# A nanobody against a Jesfedecavirus tail assembly chaperone

The site on this Jesfedecavirus tail assembly chaperone posed a problem of mixed chemistry: a binder had to cover a nonpolar loop and a neighbouring helical face while accommodating the charged side chains around them. All structures and binding effects described here were computed, and none was measured.

Target sequence: MKLSDIALKTKEVEFSFPLFENFKVKLTYISKPEEAKLRQEAMVVKVDEKADLPYQEFDQDKFSELLASKVVTGWSGLTYEILSNLMVIDDSGIEDMSEEVPYSPENAVTLIKYSKHFDAWVGANLIKIGGFRTKREKSPVQES

Starting nanobody: EVQLVESGGGLVQAGGSLRLSCVASGITLGDDMLAWYRQPPGNERDWVATILNSVVGYADSVKGRFTVSRDNAKNTLYLQMNSLEPEDTATYYCWDVSSNIWGQGTLVTVSS

Modelled complex:
């Protein structure tokens, strides 16, 4: 048995968002190798003006967007009413606040960026999914 | 330093009541999204209640029996627990969701 044959690269778990029980969010743990691929994707090429040679610099904003789109992998039950409690929105064009906001990777990135409540909640629960087996009986979020 | 400290847990007979407090220091709870969770012995941590501004929500298992509230002047989150059942036995944690800060927990034991 090779550990590489049974090591999970990803694991998706669905959570109910607290306060809004019908808002279900799919959160996906990604392994260290998979995260490293995202970090490499966030490297940008620049040129050293004195040496006229290329070098790479890490783009934190790009990494954060890539990561958000890979760790928030689905949702249902997000209404505009719920959204208005999680971030500031312009609802002037929204006639029915009970309509659902569809999941998309772009919308997930936006929700992470504009809602500190959602961002913090996502981070805490990703730690729980990726927690150690010996700490499985303890809450990994409590020690964060 | 920043911390949340729960208190008010203890041993109570079924049908009894307890009031839990979660006092914040080093941060202001303010308009943060605040929650109570509980971890029954040997089980996963379960959501109990959340408050965000004037909106409150409860797990089905505690609706009508538990009431969450906050007193911003005292920088304190409360959980009033009435009609306690043995199934409510757990360590109760407060969580400032907006700041991602947890308390250390307070044990509630409900005897039949």
């Amino acid at each position: 048995m090779k550990l590489s044959d049974i090591a999970l690269k990803t694991k998706e778990v669905e959570f109910s968002f607290p306060l809004f029980e019908n808002f279900k969010v799919k959160l996906t743990y990604i392994s260290k190798p998979e995260e490293a691929k995202l970090r490499q994707e966030a490297m940008v090429v620049k040129v050293d003006e004195k040496a006229d040679l290329p070098y790479q610099e890490f783009d934190q904003d790009k990494f954060s967007e890539l990561l958000a789109s890979k760790v928030v992998t689905g949702w249902s039950g997000l209404t505009y009413e719920i959204l208005s409690n999680l971030m500031v929105i312009d609802d002037s064009g929204i006639e029915d606040m009970s309509e659902e906001v569809p999941y998309s990777p772009e919308n997930a990135v936006t929700l992470i960026k504009y809602s500190k409540h959602f961002d913090a909640w996502v981070g805490a629960n990703l730690i729980k999914i990726g927690g150690f087996r010996t700490k499985r009986e303890k809450s990994p979020v409590q020690e964060s | 330093e920043v911390q949340l400290v729960e208190s008010g847990g203890g041993l109570v007979q079924a049908g009894g009541s307890l009031r839990l407090s979660c006092v914040a220091s080093g941060i202001t709870l303010g308009d943060d999204m605040l929650a109570w969770y509980r971890q029954p012995p040997g089980n996963e941590r379960d959501w109990v209640a959340t408050i965000l501004n004037s909106v409150v929500g409860y797990a089905d298992s505690v609706k009508g029996r538990f009431t969450v509230s906050r007193d911003n002047a005292k920088n304190t989150l409360y959980l009033q627990m009435n009609s306690l059942e043995p199934e409510d036995t757990a360590t109760y944690y407060c969580w400032d969701v907006s700041s991602n800060i947890w308390g250390q927990g307070t044990l509630v034991t409900v005897s039949s």

Residues are numbered sequentially along each chain, without an antibody numbering scheme. The target's loop ran from F17 to E21, and its helical face presented K116, H117, A120, W121 and A124. At the start, the binder's M33, W47, T50, L52 and V55 covered the loop, while its CDR3 met the helix. Each candidate was built on the reference, meaning the best design up to that point, and compared with it.

## 1. G30→E, S54→R and S98→D

The mutations were G30→E, S54→R and S98→D, and the binder's predicted hold on the target became much tighter. In CDR3, S98 had rested against the target's K116 and hydrogen-bonded to H117. Aspartate kept that hydrogen bond, leaned on H117 and formed a salt bridge with K116. The binder's W47 also gained a hydrogen bond to the target backbone at P18.

Positions 30 in CDR1 and 54 in CDR2 made no lasting contact before or after. A carboxylate beside a lysine was therefore the likeliest explanation, although no mutation was tested alone. All three were carried forward in the new reference.

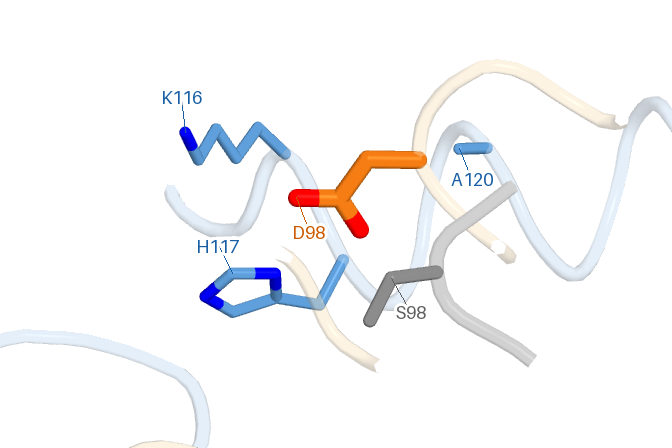
S98→D beside the target's K116, H117 and A120, with the old side chain gray, the new one orange and target residues blue. The close-ups each come from a single predicted structure, whose polar contacts are dashed; the text follows the consensus of the predictions, so the two can differ.

## 2. W95→T

The binder bearing W95→T was predicted to stick far less well than the reference. This CDR3 tryptophan had lain against the target's W121 and A124, whereas threonine kept no stable contact. The binder shifted, and although its D98 pressed closer to K116, its M33 and W47 lost interactions with the target's P18, and its N100 left A124. The broad indole probably helped seat the whole binder. W95 was retained.

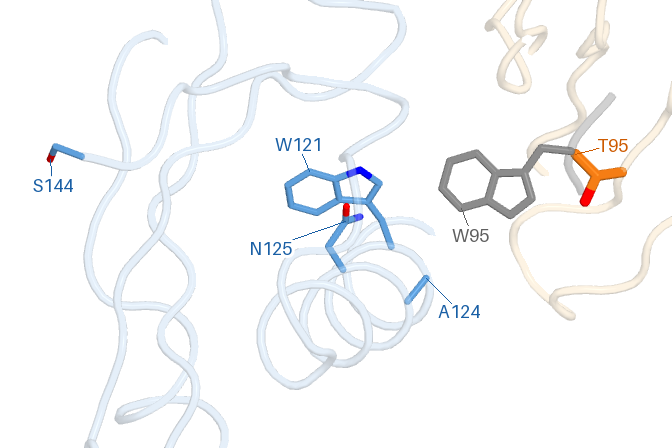
W95→T with the target's W121, A124 and N125.

## 3. T50→W

With T50→W, computed affinity fell far below that of the reference. This CDR2 threonine had touched the target's L19 and hydrogen-bonded to the backbone of P18. The candidate could not be placed reliably, so its contacts were unknown. A plausible reading is that tryptophan was too bulky for a position so close to the loop. The mutation was dropped.

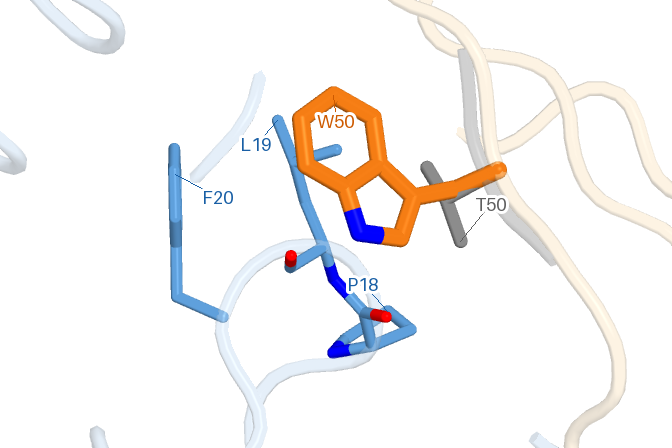
T50→W laid onto the earlier design's pose, near the target's P18, L19 and F20.

## 4. W95→E

For W95→E, the prediction was reduced binding. Like threonine, glutamate failed to replace the tryptophan's contacts with the target's W121 and A124, and the same interactions with P18 and A124 disappeared elsewhere. The penalty was smaller than with threonine despite the added charge, so the shared cause was probably the missing aromatic surface. The reference stood.

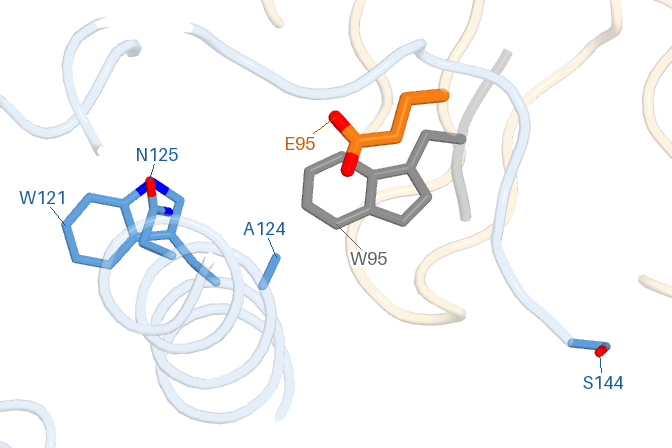
W95→E with the target's W121, A124 and N125.

## 5. L52→A, Y58→W and D98→P

For the binder carrying L52→A, Y58→W and D98→P, modelled association was strongly disfavored, and no dependable pose emerged. In CDR2, L52 had spanned the target's L19 and H117, linking loop and helix, while Y58 had only grazed E21. Alanine offered less reach, and proline could not reproduce D98's salt bridge to the target's K116 or its side-chain hydrogen bond to H117. Either loss could have mattered, as could the larger ring at 58. None was kept.

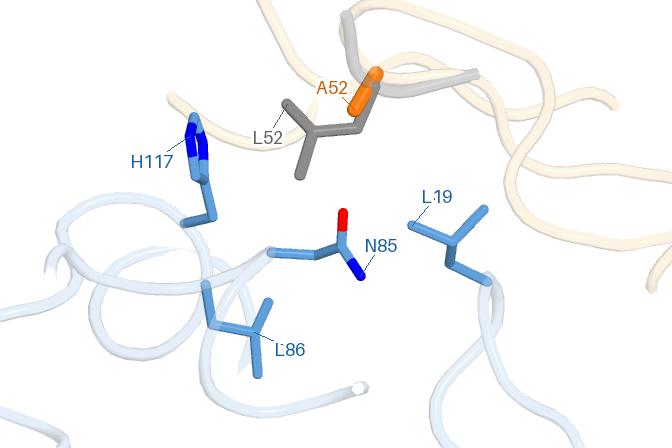
L52→A laid onto the earlier design's pose, near the target's L19, N85, L86 and H117.

## 6. D31→V, V97→G and N100→P

Predicted binding strength for D31→V, V97→G and N100→P was far lower than for the reference. The binder's D31, in CDR1, had brushed the target's K116 and H117, while V97 had sat against W121 and N100 against A124. The candidate's placement was too uncertain to interpret. Glycine removed a nonpolar side chain and, together with proline, may have reshaped CDR3, but the effects could not be separated. The set was discarded.

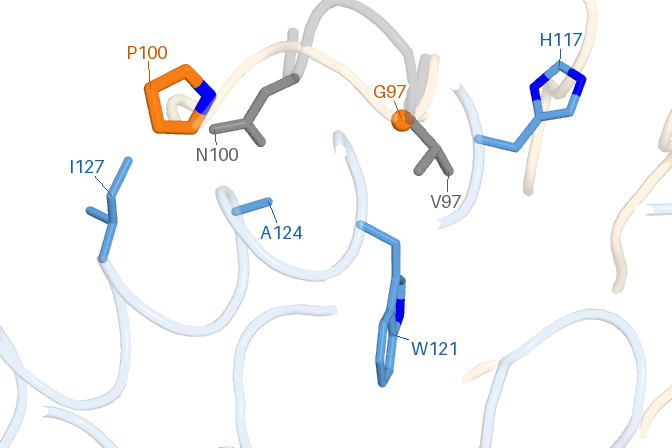
V97→G and N100→P laid onto the earlier design's pose, near the target's H117, W121, A124 and I127.

## 7. D31→E, A59→M and V97→A

The mutations D31→E, A59→M and V97→A greatly loosened the predicted hold, leaving no trustworthy pose. The binder's D31 and its CDR2 residue A59 had been peripheral, the latter just reaching the target's E21. Shortening V97 was thus a reasonable suspect, since alanine had less surface to offer the target's W121, but this remained an inference. The reference was unchanged.

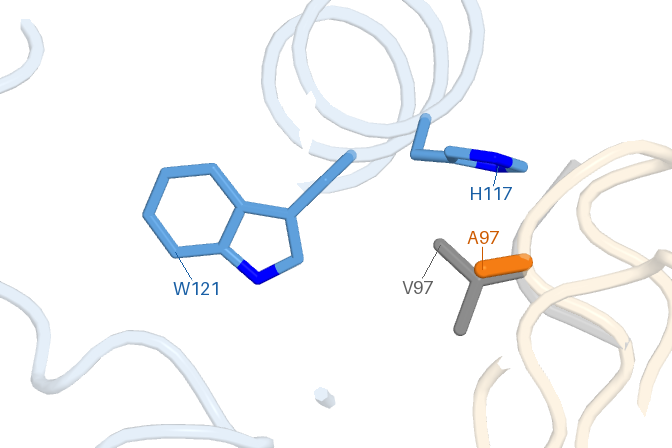
V97→A laid onto the earlier design's pose, near the target's H117 and W121.

## 8. V56→F, V97→P and D98→N

The binder bearing V56→F, V97→P and D98→N was expected to stick much more weakly, and its position on the target was unresolved. V56, in CDR2, had only skimmed the target's L19. Proline constrained the backbone where valine had met the target's W121, and asparagine removed the charge that had paired with K116. Both plausibly hurt CDR3, though phenylalanine could also have contributed. All were set aside.

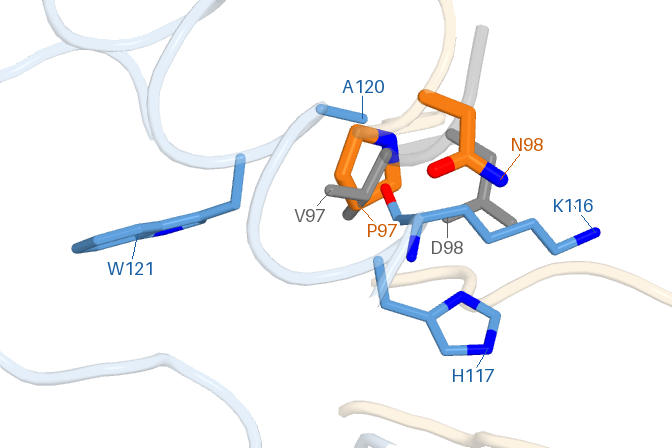
D98→N and V97→P laid onto the earlier design's pose, near the target's K116, H117, A120 and W121.

## 9. D31→E, L52→Y and Y58→L

With D31→E, L52→Y and Y58→L, computed affinity was sharply lowered, again without a credible pose. Of these binder positions, only 52 had made substantial contact, and tyrosine may have fitted poorly between the target's L19 and H117. Together with the alanine candidate, this suggested a preference for a medium-sized side chain, although both carried other mutations. Nothing was carried forward.

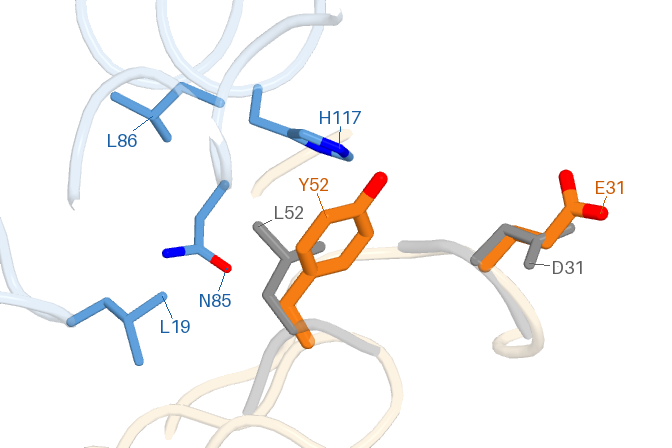
L52→Y and D31→E laid onto the earlier design's pose, near the target's L19, N85, L86 and H117.

## 10. N100→F

The prediction for N100→F was weaker binding. Asparagine had rested on the target's A124, whereas phenylalanine lay against A120 and G123, and the binder moved. Its V97 and D98 gained packing against the target's A120 and K116, but W95 lost W121 and W47 lost its hydrogen bond to P18. The new contacts apparently did not repay the displaced ones, so N100 stayed.

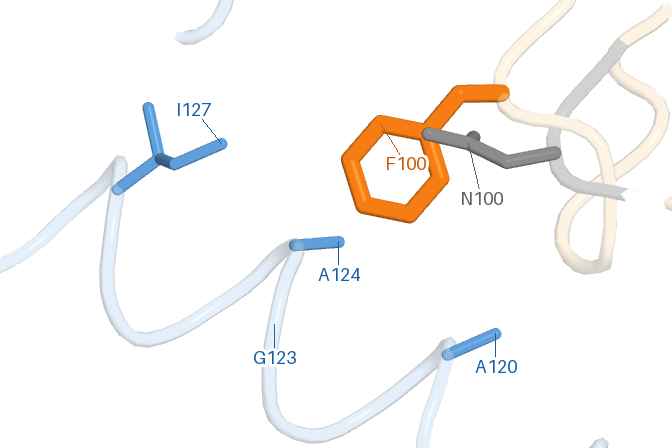
N100→F with the target's A120, G123, A124 and I127.

## 11. V56→T

For the binder carrying V56→T, predicted association was favored over the reference. Threonine replaced a methyl group with a hydroxyl while keeping the branched shape. Both residues made only glancing contact with the target's L19, and the binder's M33 lost its contact with P18, so the contacts did not explain the gain. This candidate became the reference.

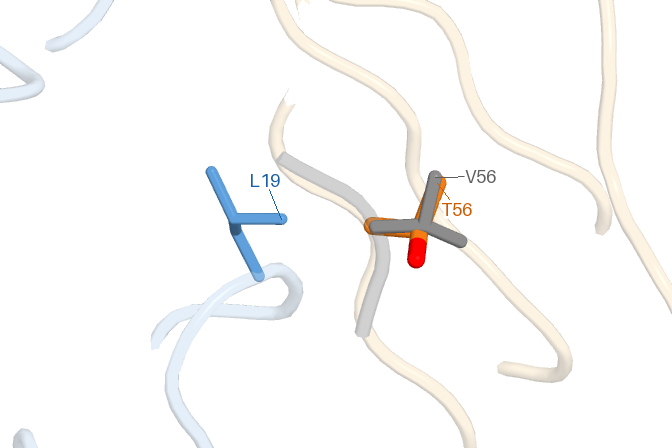
V56→T beside the target's L19.

## 12. T50→S

Computed binding strength for T50→S was about level with the reference. Serine touched the target's L19 just as threonine had, although the binder's framework residue E44 lost contact with the target's K135. The methyl group seemed dispensable, consistent with this position suiting a small side chain. With no clear gain, T50 was kept.

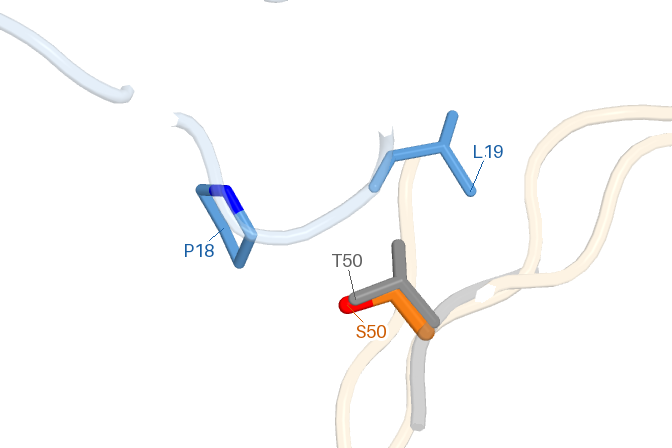
T50→S beside the target's P18 and L19.

## 13. T50→S, Y58→P and D98→S

Combining T50→S, Y58→P and D98→S made the predicted hold much looser. S50 still touched the target's L19, and P58 still grazed E21. S98 kept the hydrogen bond to H117 but gave up packing against it, along with the K116 salt bridge. The binder's L52 traded the target's L19 for N85, and its W47 reached L19 but lost the P18 hydrogen bond.

Since T50→S alone had been neutral, suspicion fell on the lost charge, the proline or both. The reference stood.

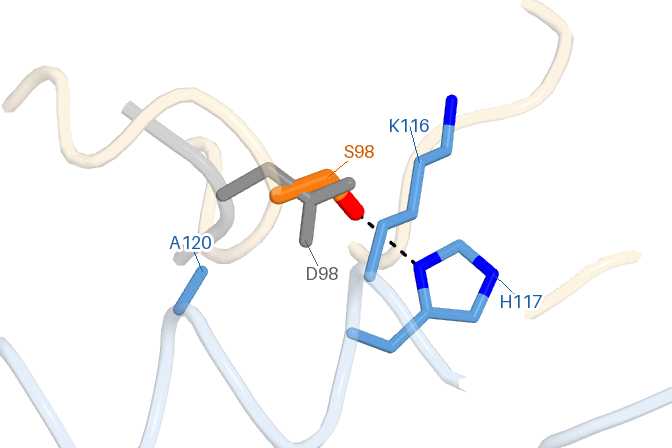
D98→S with the target's K116, H117 and A120.

## 14. T50→L, L52→I and Y58→E

The binder bearing T50→L, L52→I and Y58→E was predicted to stick far worse than the reference. L50 touched the target's P18 as well as L19, I52 kept H117 but exchanged L19 for F20, and E58 made no lasting contact. The binder's N53 gained a hydrogen bond to the target's N85, and its V97 reached A120. However, W47 lost its bond to P18, V55 left F20 and E44 left K135.

Larger or differently branched side chains may have disturbed the fit around the loop, and E58 may have been repelled by the target's E21. None was adopted.

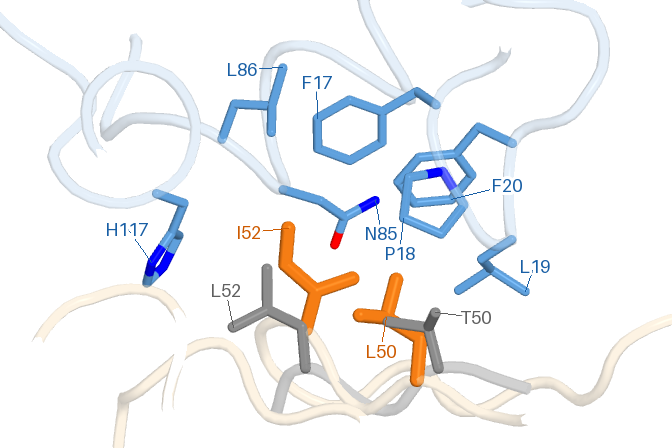
L52→I and T50→L with the target's F17 to F20, N85, L86 and H117.

## 15. S99→N

With S99→N, computed affinity was essentially neither raised nor lowered. Neither residue at this CDR3 position engaged the target steadily, which probably explained the tolerance. Elsewhere, the binder's M33 regained the target's P18 while its E44 lost K135. S99 was retained.

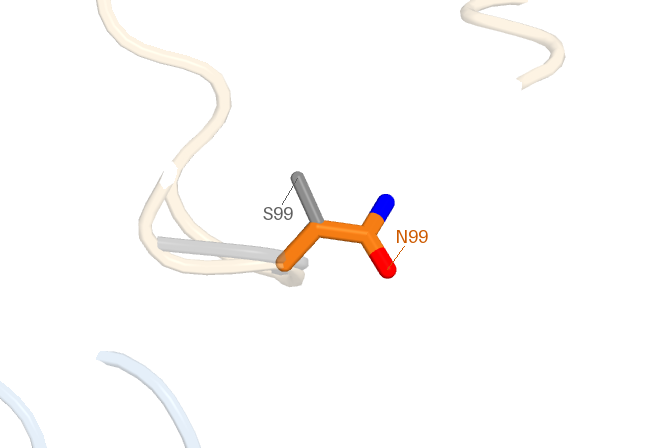
S99→N with the old binder laid onto the new pose and no target residue close enough to be drawn.

## The resulting design

The best design was candidate 11, carrying G30→E, S54→R, V56→T and S98→D. It was predicted to bind far better than the starting nanobody, although its modelled interface was only moderately certain.

Final sequence: EVQLVESGGGLVQAGGSLRLSCVASGITLEDDMLAWYRQPPGNERDWVATILNRVTGYADSVKGRFTVSRDNAKNTLYLQMNSLEPEDTATYYCWDVDSNIWGQGTLVTVSS

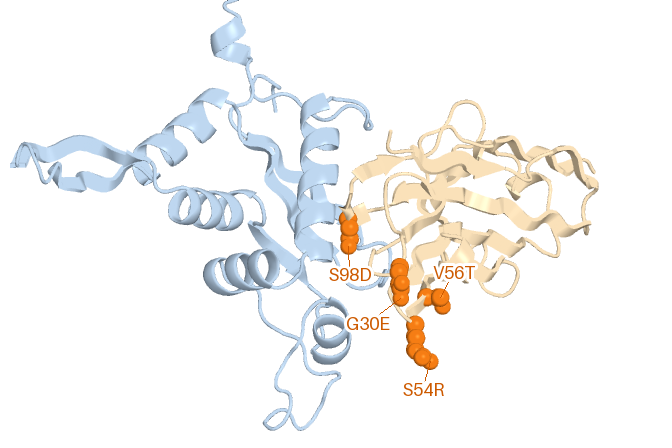
The final complex, with the target pale blue, the binder pale orange and side chains that differ from the start shown as orange spheres.

## What the predictions favored

On the target's helix, the predictions favored a large aromatic at binder position 95 against W121 and A124, flanked by valine at 97 and asparagine at 100. The target's K116 was paired with the binder's D32 and D98, the latter also hydrogen-bonding to H117. Support for V97 and D98 came only from combined mutations.

At the target's loop, they favored threonine or serine at binder position 50, threonine over valine at 56 and, less certainly, leucine at 52 between L19 and H117. The binder's M33, W47 and V55 completed this surface but were never varied. W47's hydrogen bond to the P18 backbone was lost in every weaker candidate that could be placed.

They argued against losing the binder's W95, adding bulk at 50 or putting phenylalanine at 100. More tentatively, they disfavored shrinking V97, neutralizing D98 and introducing prolines into the contacting loops.